Mutating a minibinder against the flagellar brake protein YcgR

Target, YcgR: MQSSPPSLGTENQHPFQVDSRREIIALMRGLKESNQFISMMISGGAEIFITTVIDVDDTNNLLVIDCAPGQLANQRMIEAPRVYFEGLLDKISIQFSSSSIQNTSIDGRPALQLAIPTSLIRLQRREYYRINTPLSNPIRCTIPLDEDTGIESVQISLVDISCGGIALLDDRKILGNEIGTIYENCKIDLPATGMINVSLQIRSTQDLILLNGKSNRRLGCQFINLSSAVLASIQRYIMKLERERNAKLAGRI

Starting binder, 63 residues: MKQEIYLGEIEINGVMFPAEITIYESNEPPIISIEIDQIIRIEFYRNRDGEYGVNVQELEDVR

The binder's first strand pairs with the target's backbone at Ile209 and Leu211. Elsewhere the site offers a nonpolar patch around Phe37 and Ile50, and a helix bearing Arg245, Lys248 and Leu249. All structures and binding outcomes here are computed, not measured. Each step mutates the reference, the best binder so far.

Step 1 changes loop residue Asn27 to Tyr. The asparagine touches target Ile50 and hydrogen bonds to its backbone. The mutant is predicted to engage the target far more tightly than the starting binder and becomes the reference. Tyrosine keeps both interactions and reaches target Pro69, so the gain probably reflects ring packing against proline.

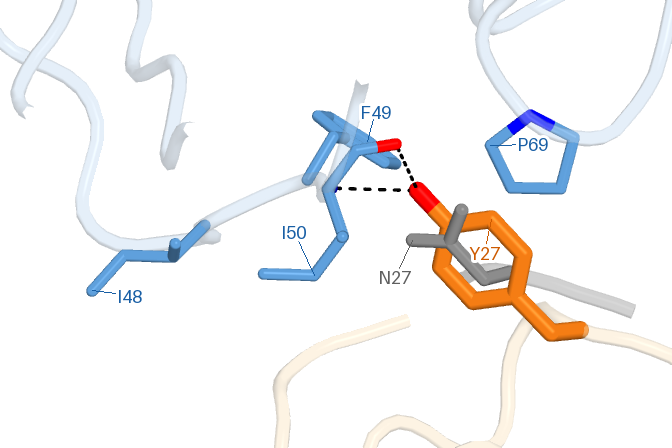
Asn27 to Tyr, with the old side chain gray, the new one orange, and target Ile48, Phe49, Ile50 and Pro69 blue. The close-ups each come from a single predicted structure, whose polar contacts are dashed; the text follows the consensus of the predictions, so the two can differ.

Step 2 changes Gly8 to Tyr in the first strand, where glycine only grazes target Leu135 and Leu211. Compared with the reference, predicted affinity is about the same, so glycine stays. The ring meets target Leu210 and Leu211, but added contact need not bring a benefit.

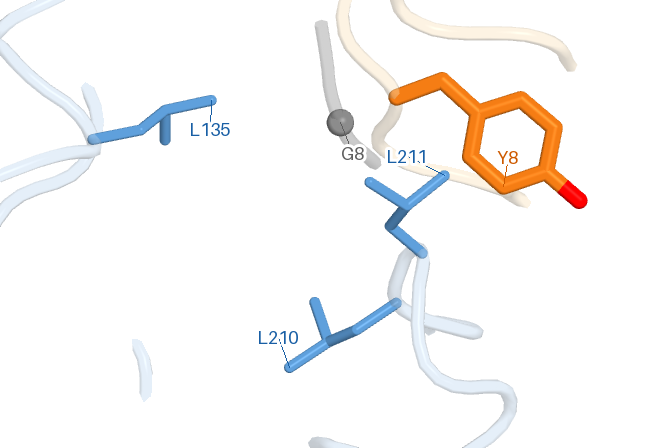
Gly8 to Tyr, with target Leu135, Leu210 and Leu211.

Step 3 changes Gln57 to Glu in the fifth strand, where glutamine hydrogen bonds to target Gln36. Modelled binding is weaker, and the mutation is dropped. Glutamate still touches Gln36 but loses the bond, perhaps because it cannot donate a hydrogen as the amide can.

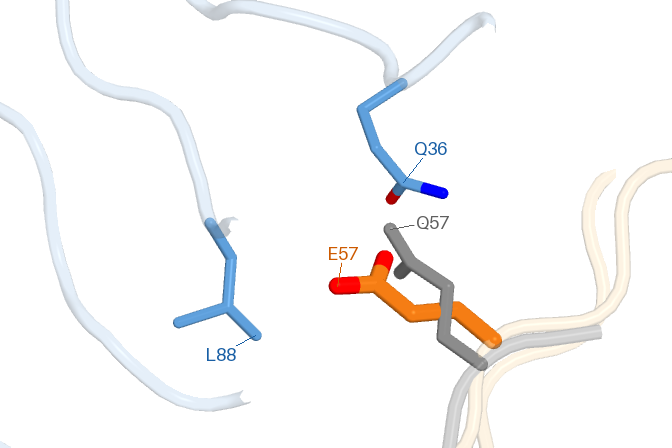
Gln57 to Glu, with target Gln36 and Leu88.

Step 4 changes Glu43 to Leu in the fourth strand, where glutamate lies against target Phe37. In the modelled complex, this variant binds more favorably and becomes the reference. Leucine meets the same ring, which likely prefers a nonpolar neighbor to a charge.

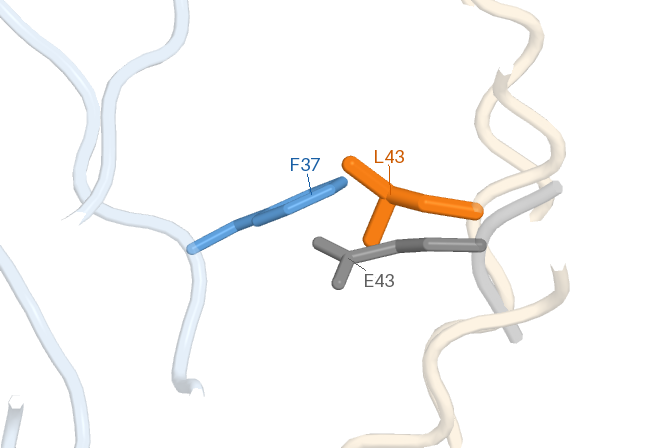
Glu43 to Leu, with target Phe37.

Step 5 changes loop residue Glu60 to Tyr. The glutamate forms salt bridges with target Arg125 and Arg245. The variant shows essentially unchanged predicted binding and is set aside. Tyrosine rests against both arginines and target Tyr129 and Glu242, apparently trading charge pairing for packing of similar worth.

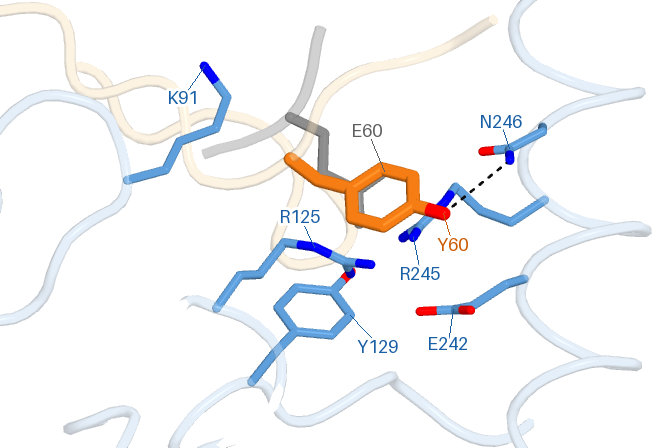
Glu60 to Tyr, with target Arg125, Tyr129, Glu242 and Arg245.

Step 6 combines Pro18 to Asn in the second strand with Asp37 to Glu in a loop. Proline touches target Asn132, while aspartate hydrogen bonds to it and contacts target Arg245. Against the reference, the prediction is better, and both mutations are kept. Asn18 adds contact with target Leu135 and a hydrogen bond to the backbone of Thr133. The longer Glu37 gives up its predecessor's hydrogen bonds but forms a salt bridge with target Lys248. Either mutation could account for the gain.

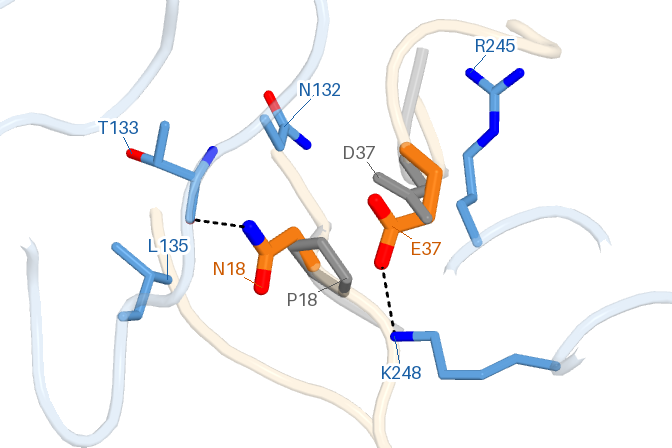
Pro18 to Asn and Asp37 to Glu, with target Asn132, Thr133, Leu135, Arg245 and Lys248.

Step 7 pairs Ile5 to Thr with Arg48 to Trp. The first-strand isoleucine touches target Gln206 and Leu208, and the loop arginine forms a salt bridge with target Asp66. This binder is expected to hold the target far less tightly than the reference and is discarded. Threonine keeps the strand pairing but loses Gln206, while tryptophan gains target Ile54 and Ile106 but forfeits the salt bridge. Both losses may matter.

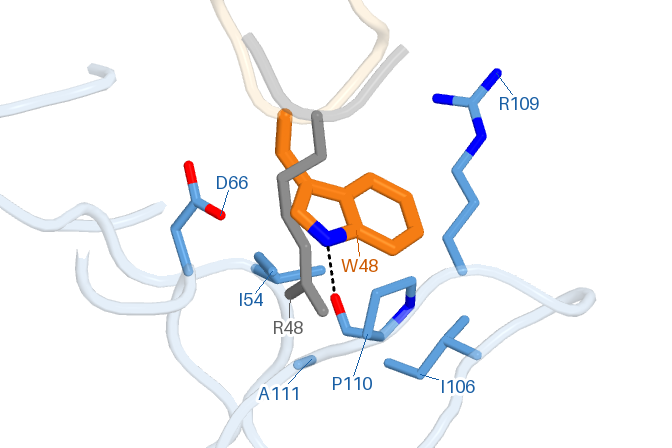
Arg48 to Trp, with the old binder laid onto the new pose, near target Ile54, Asp66, Ile106 and Arg109.

Step 8 changes loop residue Ser26 to Asn. Serine hydrogen bonds to target Glu47 and touches Pro69. Relative to the reference, the mutant loses predicted affinity, so serine stays. Asparagine keeps both interactions, leaving the cause unclear, though binder Met1 loses a backbone hydrogen bond to target Glu47.

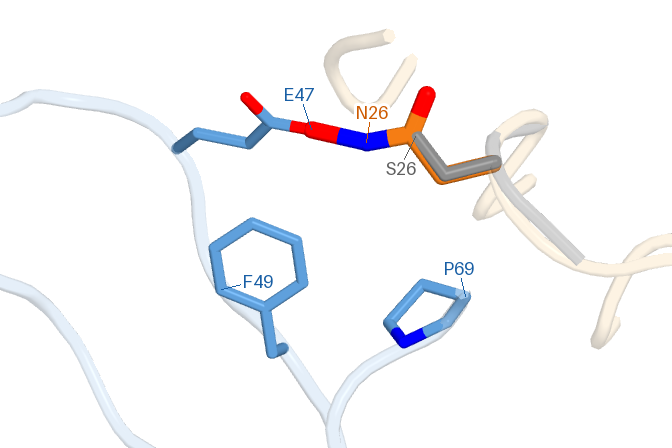
Ser26 to Asn, with target Glu47, Phe49 and Pro69.

Step 9 combines Gly8 to Glu with Tyr27 to Gly. Gly8 skims target Leu135 and Leu211, while Tyr27 contacts target Pro69 and the Ile50 backbone. Computed binding is far weaker, and neither mutation is kept. The complex cannot be placed reliably, so new contacts are unknown. Removing the ring is a plausible cause given step 1, but a charge beside leucines could also hurt.

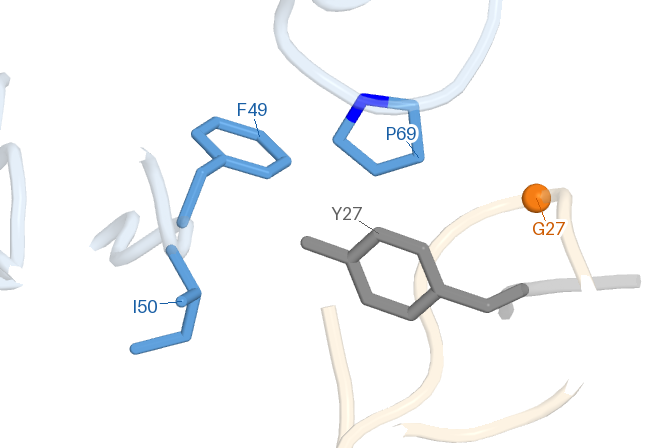
Tyr27 to Gly, with target Phe49, Ile50 and Pro69.

Step 10 changes Phe17 to Trp in the second strand, where phenylalanine leans on target Lys248 and Leu249. In the model, the variant binds about as favorably as the reference, which stands. The larger ring meets the same residues, suggesting that phenylalanine already covers this surface.

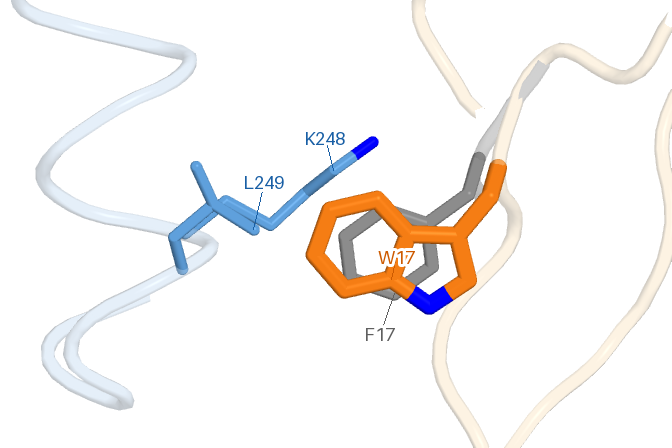
Phe17 to Trp, with target Lys248 and Leu249.

Step 11 pairs Glu37 to Ser with Arg63 to His. Glutamate touches target Arg245 and pairs with Lys248, while the terminal arginine hardly reaches target Asn246. The variant shows poorer predicted binding and is dropped. Serine merely brushes target Asn132, as histidine does target Glu242. The lost salt bridge is the likelier cause, although it is not tested alone.

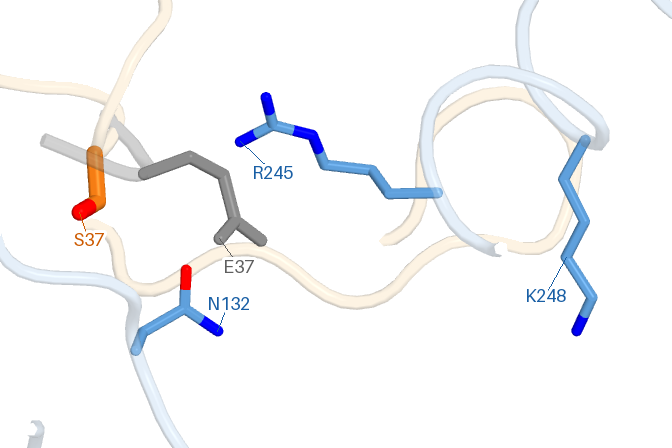
Glu37 to Ser, with target Asn132, Arg245 and Lys248.

Step 12 changes Tyr24 to Arg in the second strand, where tyrosine covers target Ile48 and Ile50. The prediction is far worse than for the reference, so tyrosine stays. Arginine touches Ile50 and hydrogen bonds to the Ile48 backbone, but a flexible, charged chain is probably a poor substitute for a ring on this nonpolar surface.

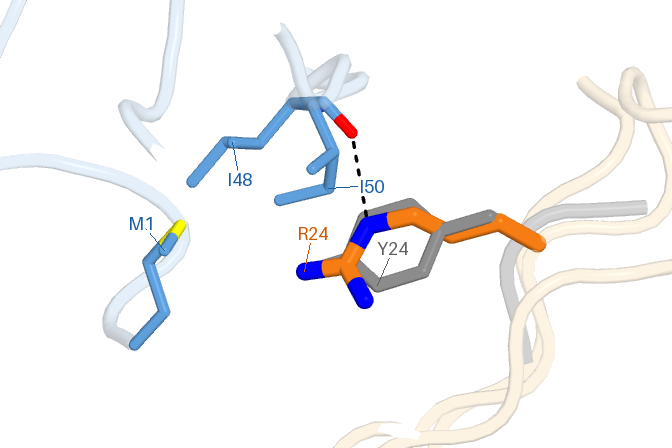
Tyr24 to Arg, with target Ile48 and Ile50.

Step 13 makes two fourth-strand mutations, Ile39 to Tyr and Tyr45 to Trp. Ile39 contacts target Arg245 and Leu249, and Tyr45 contacts target Phe37. The mutant is predicted to engage less tightly than the reference and is discarded. Tyr39 retains only Leu249, and Trp45 leaves Phe37 for target Thr52. One or both larger side chains may fit poorly.

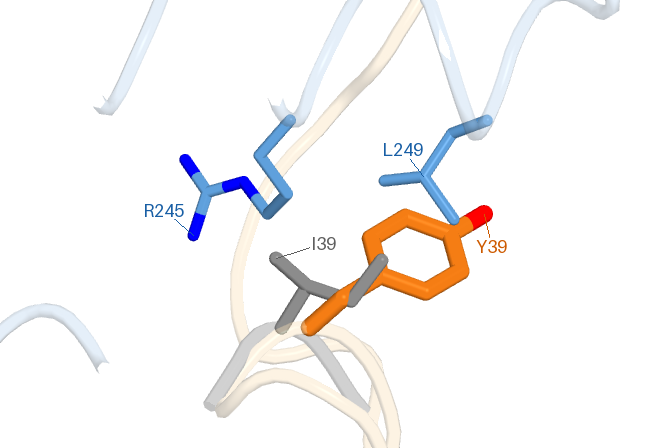
Ile39 to Tyr, with target Arg245 and Leu249.

Step 14 combines Tyr6 to Phe with Gln38 to Asp. The first-strand tyrosine rests on target Ile209, while the loop glutamine touches target Arg130 and hydrogen bonds to Asn132 and Asp160. Compared with the reference, computed affinity falls, and neither mutation is kept. Phenylalanine preserves the Ile209 contact, but aspartate switches to target Tyr129, Ile131 and Arg245. Its new salt bridge with Arg245 may not repay the lost hydrogen bonds, though Phe6 could share responsibility.

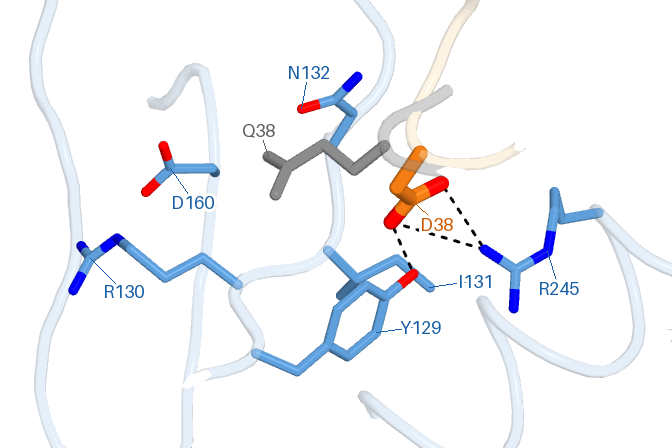
Gln38 to Asp, with target Tyr129, Arg130, Ile131, Asn132, Asp160 and Arg245.

Step 15 changes Leu43 to Tyr, where leucine sits against target Phe37. Predicted binding is stronger, and this variant becomes the reference. Tyrosine keeps Phe37 and also reaches target Ile50, so its ring likely covers more of the patch. Binder Asn55 and Val56 also gain hydrogen bonds to the target.

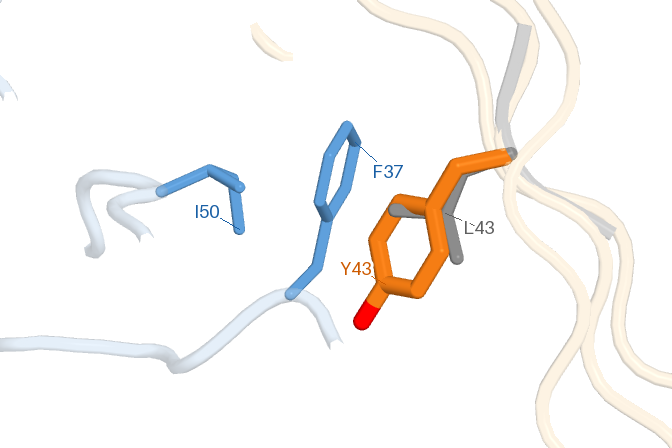
Leu43 to Tyr, with target Phe37 and Ile50.

The best design carries Pro18 to Asn, Asn27 to Tyr, Asp37 to Glu and Glu43 to Tyr, and is predicted to bind far better than the starting binder.

Final binder: MKQEIYLGEIEINGVMFNAEITIYESYEPPIISIEIEQIIRIYFYRNRDGEYGVNVQELEDVR

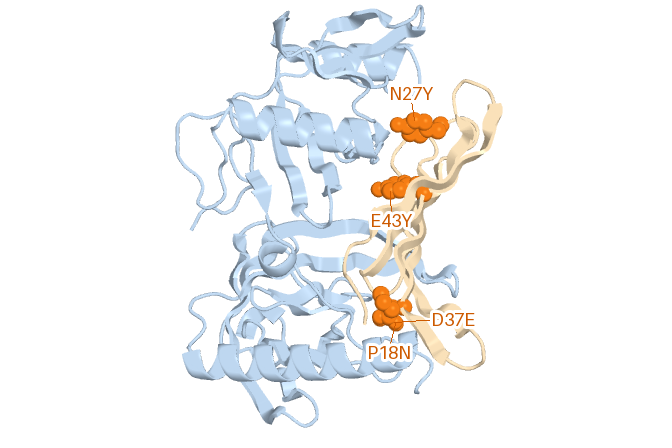
The final complex, with the target pale blue, the binder pale orange and the side chains that differ from the start as orange spheres.

The predictions favor aromatic side chains on YcgR's nonpolar surface: binder Tyr24 on target Ile48 and Ile50, Tyr27 on target Pro69, and Tyr43 across target Phe37 and Ile50. They also prefer glutamine to glutamate at binder position 57, and serine to asparagine at 26. Less certainly, because the mutations come in pairs, they favor binder Ile5 on the paired strand, hydrogen-bonding amides at 18 and 38, and salt bridges from Glu37 to target Lys248 and from Arg48 to target Asp66. They argue against putting charge on the nonpolar patch, and offer no reward for the larger rings tried at binder positions 8, 17 and 60.